# Mutations in a nanobody designed against a Bacteroidales DUF3791 domain-containing protein

Target sequence: MEQVGYNNIHLAIMAIEKGAKMMNVPSKNMYMRLKKQGLIHNFLLPYYEELHTQSSDWVARTTVETLKNWEMAQ

Starting nanobody, numbered sequentially along the chain: QVQLVESGGGLAQAGGSLRLSCAASGRTGRIYVMAWFRQPPGKEREFVAAGLWLIDKTYYADSVKGRFTISRDNAKNTVYLQMNSLKPEDTAVYYCAAAGLQLSDDEEEYDYWGQGTQVTVSS

Computed backbone of the complex, before any changes:
Amino acid sequence: MEQVGYNNIHLAIMAIEKGAKMMNVPSKNMYMRLKKQGLIHNFLLPYYEELHTQSSDWVARTTVETLKNWEMAQ
Amino acid sequence: QVQLVESGGGLAQAGGSLRLSCAASGRTGRIYVMAWFRQPPGKEREFVAAGLWLIDKTYYADSVKGRFTISRDNAKNTVYLQMNSLKPEDTAVYYCAAAGLQLSDDEEEYDYWGQGTQVTVSS
């Protein structure tokens, strides 16, 4: 099934919203932290083809774990 | 500060196999991409293979696809290059490289480099 207009942004929004719930923070906080670490532009958007074949829970957990690792390694 | 050390190079006959290793140490917490490049005699360095295991994605140069396999030791920061069906054209110094999240065949995208290991394949 091919849909006009489906895009990488929808996946990124889902990852932010579910990730924020997992971390018990507001979605805006999750977004700003991911953006600061470059994880929207260097992970969620460029790897859409790989990520959209995974469950939303898997994508969200992976995003959260990566954010924590990136923040700790600073 | 990340250090990469290659090992496993040597002499092989055409049709044979070798396994290269690259151990990463230091501040590796932001290293999610590891790659192999090679420099054949008298030629410029060229891409061989790279992996981003966070999403199980690997990428190979056409010349090695089906013969070489890049893999990683989950318990250690070590990446491997299994080289099967070796050809004389595979003779080169093989370099390990590392980056954050950018999986690329462009050497300029890699921040850390090893010193290289020689692979020589005789006919």

Nothing here has been measured, as all structures and effects on binding are computational predictions.

## Round 1: Lys57→Gly

The mutation under evaluation is Lys57→Gly, and the resulting nanobody is predicted to bind much more loosely than the starting design. Lys57, in the binder's CDR2, lies against the target's Tyr47 and forms a salt bridge with its Glu50. Glycine offers neither side chain nor charge, and no reliable binding pose emerges. The starting design remains the current lead.

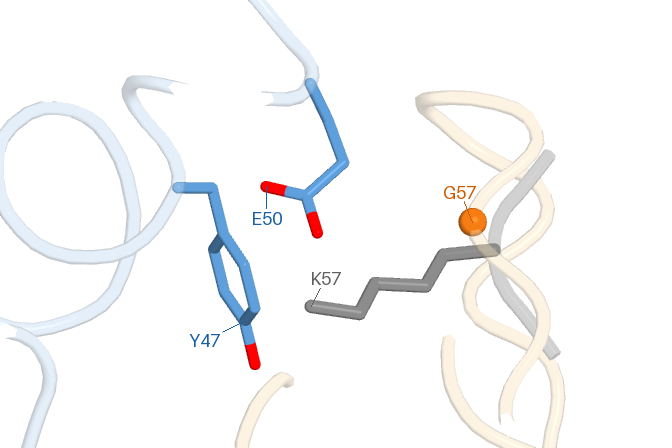
Lys57→Gly beside target Tyr47 and Glu50, with the old side chain in gray, the new residue in orange and target residues in blue. Each close-up shows one of several predicted models, with close polar atoms joined by dashes; the text counts only contacts that most of the models share.

## Round 2: Arg30→Ser

With Arg30→Ser, interaction with the target is predicted to be disfavoured relative to the current lead. Arg30, in CDR1, rests against target Trp70 and Ala73. The shorter serine keeps Trp70 but loses Ala73, while binder Lys57 parts from target Tyr47. Reduced reach may contribute, and the mutation is dropped.

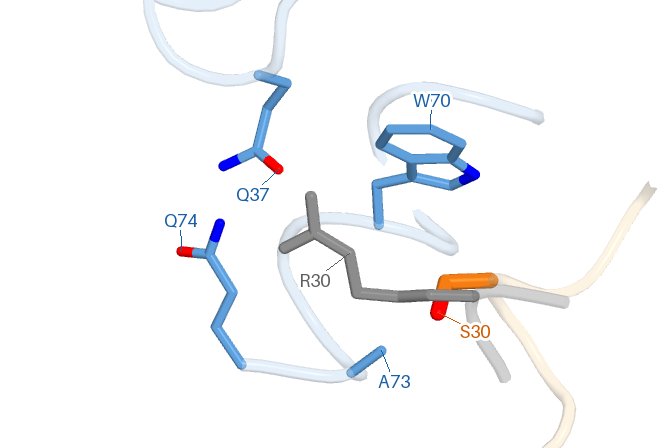
Arg30→Ser with target Gln37, Trp70, Ala73 and Gln74.

## Round 3: Leu103→Trp

For Leu103→Trp, the computed effect on binding is unfavourable. This CDR3 position hydrogen-bonds to target Tyr47 through its backbone, before and after the mutation. Elsewhere, binder Leu54 gains contact with target Thr66 and binder Ile55 with target Trp58, but Lys57 loses both its Tyr47 contact and its salt bridge to Glu50. The lost charge pair may outweigh the added packing. Leucine stays.

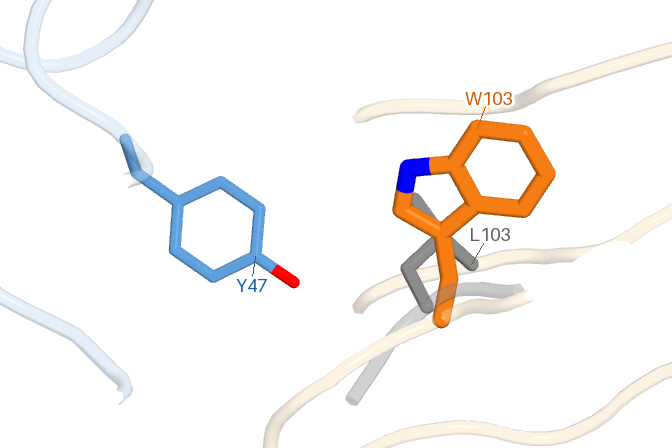
Leu103→Trp with target Tyr47.

## Round 4: Arg30→Asn

Arg30→Asn yields a binder expected to grip the target less firmly than the current lead. Asparagine preserves the contacts with target Trp70 and Ala73, so these do not explain the decline. Touching both residues is evidently not enough, and arginine is retained.

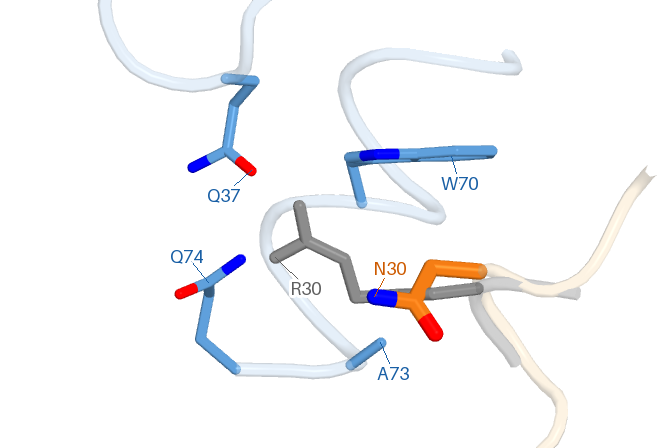
Arg30→Asn with target Gln37, Trp70, Ala73 and Gln74.

## Round 5: Arg30→Val

In the Arg30→Val variant, the modelled interaction suffers. Valine keeps target Ala73 but loses Trp70, and binder Lys57 again separates from target Tyr47. A short, branched side chain appears poorly shaped to span this patch. The current lead is unchanged.

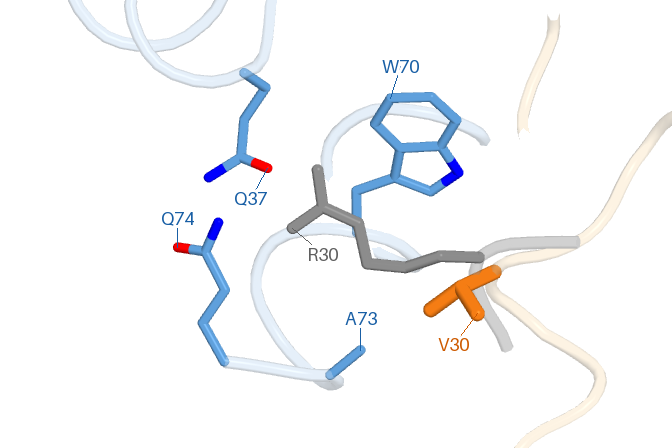
Arg30→Val with target Gln37, Trp70, Ala73 and Gln74.

## Round 6: Ile55→Asp

The complex bearing Ile55→Asp is predicted to be far looser than that of the current lead. Ile55, in CDR2, nestles against target Phe43, Tyr47 and Glu50, whereas the variant cannot be placed with confidence. Aspartate would put a negative charge beside aromatic rings and another carboxylate, probably incurring both a desolvation cost and repulsion. The mutation is discarded.

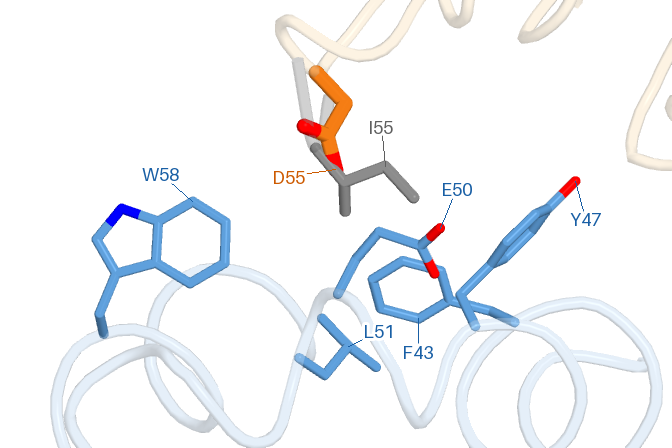
Ile55→Asp superimposed on the earlier pose, with target Phe43, Tyr47, Glu50, Leu51 and Trp58.

## Round 7: Lys57→Asn

The next mutation is Lys57→Asn, whose predicted binding is much weaker than the current lead's. As with glycine, no dependable pose is found. Asparagine is polar but short and neutral, which suggests that lysine's reach and positive charge both matter opposite target Glu50. Lys57 is kept.

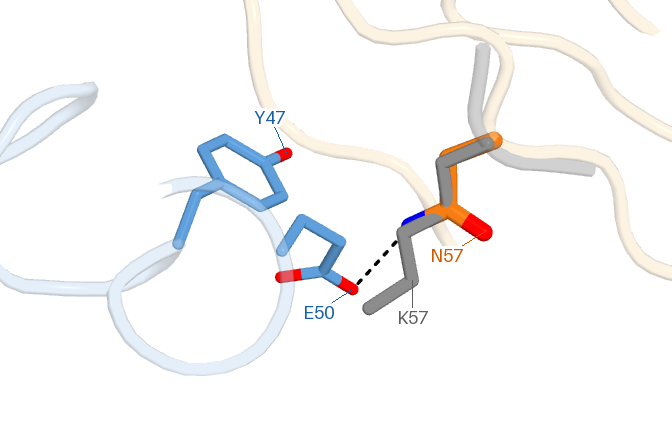
Lys57→Asn with target Tyr47 and Glu50.

## Round 8: Arg30→Tyr

Under Arg30→Tyr, the computed interaction is strongly disfavoured. Whereas arginine lies along target Trp70 and Ala73, the tyrosine variant has no trustworthy placement. The large, rigid ring may be hard to accommodate, although there are no contacts from which to judge. The starting design still leads.

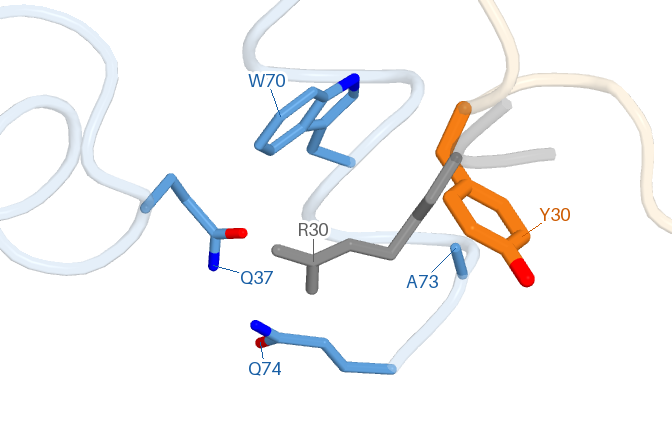
Arg30→Tyr with target Gln37, Trp70, Ala73 and Gln74.

## Round 9: Gln102→Phe

For Gln102→Phe, the predicted effect is unfavourable. Glutamine at this CDR3 position only grazes target Tyr47, and phenylalanine does no more. The ring therefore adds hydrophobic surface without appreciable packing, though the contacts leave the decline itself unexplained. It is not adopted.

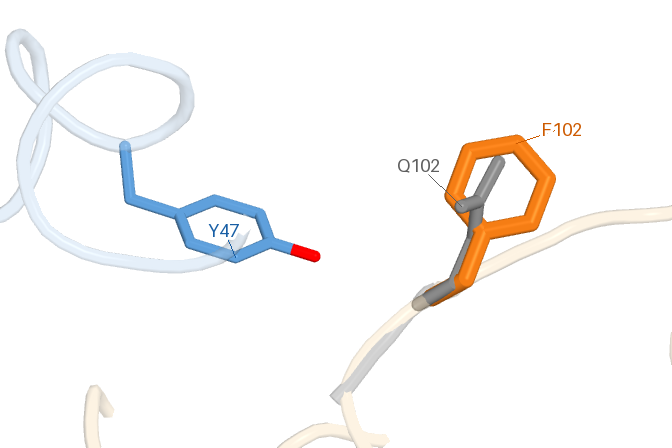
Gln102→Phe with target Tyr47.

## Round 10: Ile55→Phe

Ile55→Phe yields a binder predicted to hold the target more firmly than the current lead. Phenylalanine retains isoleucine's contacts with target Phe43, Tyr47 and Glu50 and extends to Leu51 and Trp58. The larger ring plausibly fills this mostly aromatic pocket more completely.

Elsewhere, binder Tyr32 gains a hydrogen bond to target Thr66, and binder Leu101 meets target Asn42. Target Tyr47 loses its contact with Lys57 and its hydrogen bond to the Leu103 backbone, so neither appears indispensable. This variant becomes the current lead.

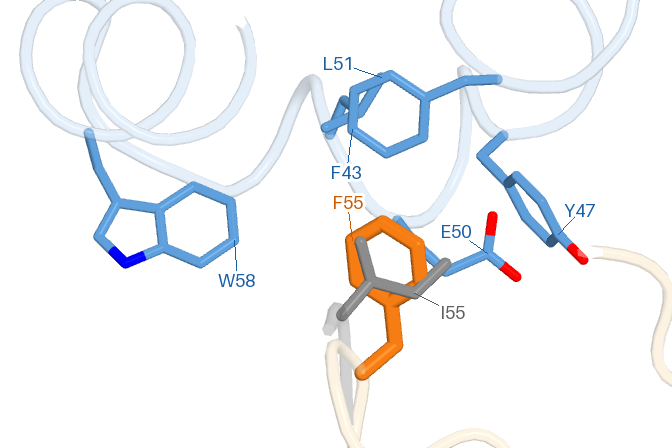
Ile55→Phe with target Phe43, Tyr47, Glu50, Leu51 and Trp58.

## Round 11: Gly29→Ile

With Gly29→Ile added to the Phe55 lead, the modelled interaction suffers greatly. Gly29, in CDR1, just brushes target Asn69 and Trp70, while isoleucine makes no persistent contact. The pose shifts, binder Arg30 leaves target Trp70 and Ala73, and binder Tyr32 loses its hydrogen bond to Thr66. The loop may depend on glycine's small size or backbone freedom, and glycine is retained.

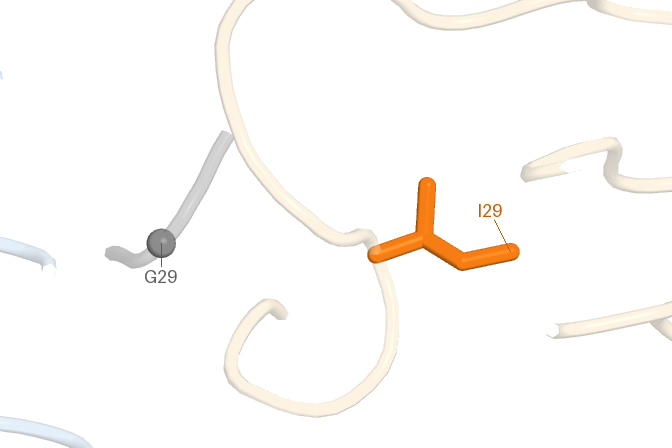
Gly29→Ile with the earlier binder superimposed on the new pose, where no target residue is near enough to draw.

## Round 12: Arg30→Tyr alongside Phe55

The complex bearing Arg30→Tyr, now in the Phe55 background, is predicted to be looser than that of the current lead. In this lead, Arg30 hydrogen-bonds to target Gln37 and the Trp70 backbone, besides lying against Trp70 and Ala73. Tyrosine keeps only the packing. Binder Tyr32 also loses its hydrogen bond to target Asn69, and Leu101 its contact with Asn42. These wider disturbances may account for the decline, and the mutation is again set aside.

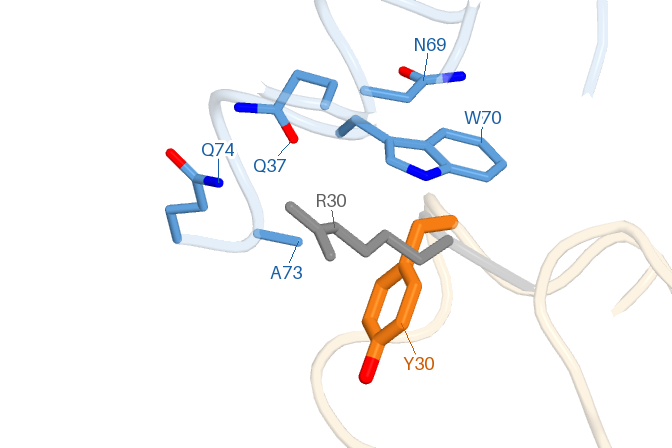
Arg30→Tyr with target Gln37, Asn69, Trp70, Ala73 and Gln74.

## Round 13: Arg30→His

Here the mutation is Arg30→His, and the result is a tighter predicted binder than the current lead. Histidine also gives up arginine's hydrogen bonds while staying against target Trp70 and Ala73, but no contacts are lost elsewhere. Its compact ring may suit Trp70 without disturbing neighbouring interactions, though the contacts alone do not explain the gain. The design carrying His30 and Phe55 becomes the current lead.

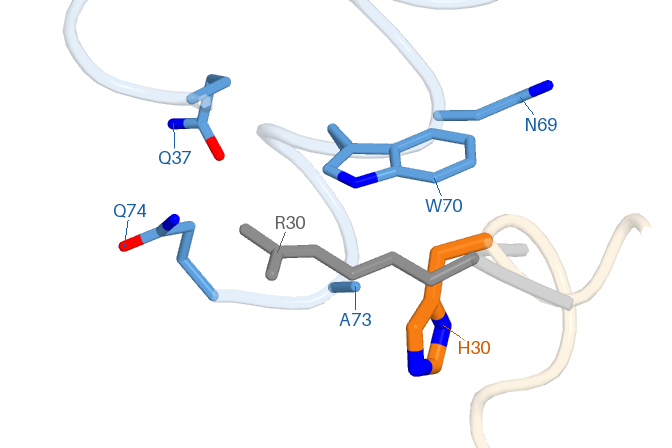
Arg30→His with target Gln37, Asn69, Trp70, Ala73 and Gln74.

## Round 14: Phe55→Pro

Under Phe55→Pro, predicted binding is heavily disfavoured, and no credible pose remains. Proline is unlikely to span the pocket that phenylalanine occupies among target Phe43, Tyr47, Glu50, Leu51 and Trp58, and its constrained backbone may distort CDR2. Phe55 stays.

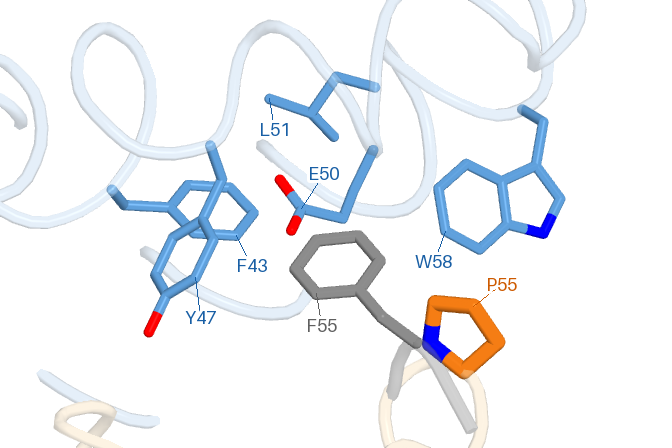
Phe55→Pro superimposed on the earlier pose, with target Phe43, Tyr47, Glu50, Leu51 and Trp58.

## Round 15: Tyr32→Ser

For Tyr32→Ser, the computed effect is highly unfavourable. Tyr32, in CDR1, hydrogen-bonds to target Thr66 and Asn69 and presses against Thr66 and Trp70. Serine sustains no contact with the target, and binder Leu101 loses Asn42. A hydroxyl is apparently of little use here without the ring that supplies packing and reach. The current lead stands.

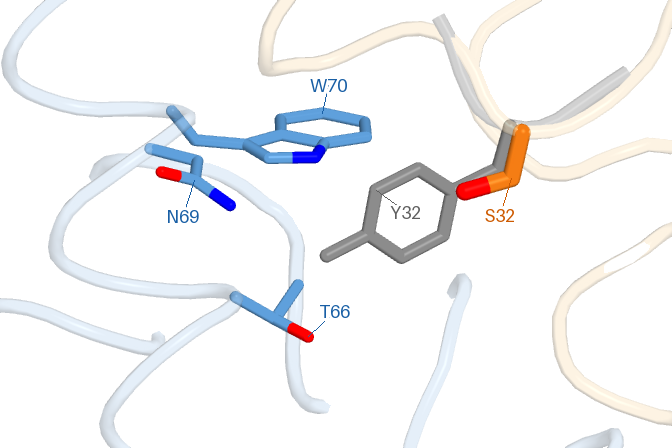
Tyr32→Ser with target Thr66, Asn69 and Trp70.

## Round 16: Phe55→Ser

Phe55→Ser yields a binder expected to grip far less firmly than the current lead, with no well-defined pose. A small polar side chain would leave the pocket around target Phe43, Tyr47 and Trp58 largely empty. Together with aspartate and proline, this points to a need for hydrophobic bulk. The mutation is not kept.

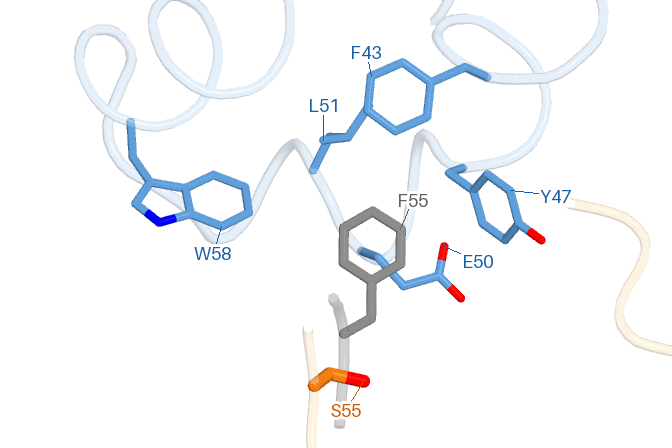
Phe55→Ser superimposed on the earlier pose, with target Phe43, Tyr47, Glu50, Leu51 and Trp58.

## The design carrying Ile55→Phe and Arg30→His

The best design overall has this sequence: QVQLVESGGGLAQAGGSLRLSCAASGRTGHIYVMAWFRQPPGKEREFVAAGLWLFDKTYYADSVKGRFTISRDNAKNTVYLQMNSLKPEDTAVYYCAAAGLQLSDDEEEYDYWGQGTQVTVSS

It is predicted to bind far better than the starting nanobody, although confidence in its modelled interface is only moderate.

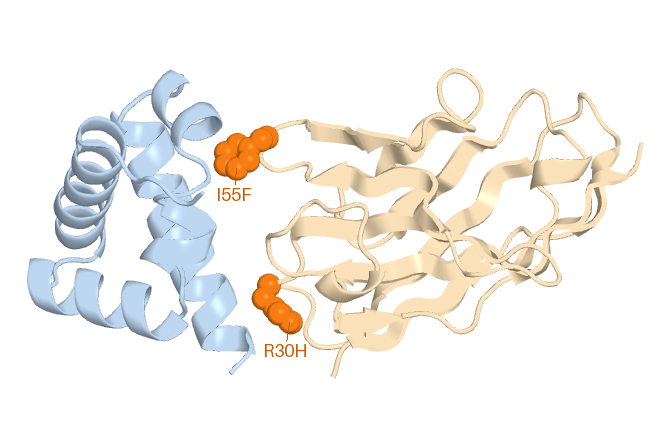
The final complex, with the target in pale blue, the binder in pale orange and the side chains that differ from the start as orange spheres.

## What the predictions favour against this target

In CDR2, the predictions favour a large hydrophobic side chain at binder position 55, with phenylalanine the best of those tried for the pocket lined by target Phe43, Tyr47, Leu51 and Trp58. Beside it, they favour the long, positive Lys57 opposite target Glu50. Binder Leu52, Leu54 and, from CDR3, Leu101 add packing around the target's aromatic residues, and the Leu101 backbone hydrogen-bonds to Tyr47, although these leucines are untested by mutation.

In CDR1, the preference is for Tyr32, whose ring and hydroxyl suit target Thr66, Asn69 and Trp70, for a compact histidine at position 30 against Trp70 and Ala73, and for glycine at position 29.

The predictions argue against small, acidic or proline residues at binder position 55, short neutral residues at 57, serine at 32 and branched bulk at 29. At position 30, serine, asparagine, valine and tyrosine all fall short of arginine. Aromatic rings are disfavoured at 102 and 103, where they make no new contact of their own: added bulk appears to help where the target offers a pocket to receive it.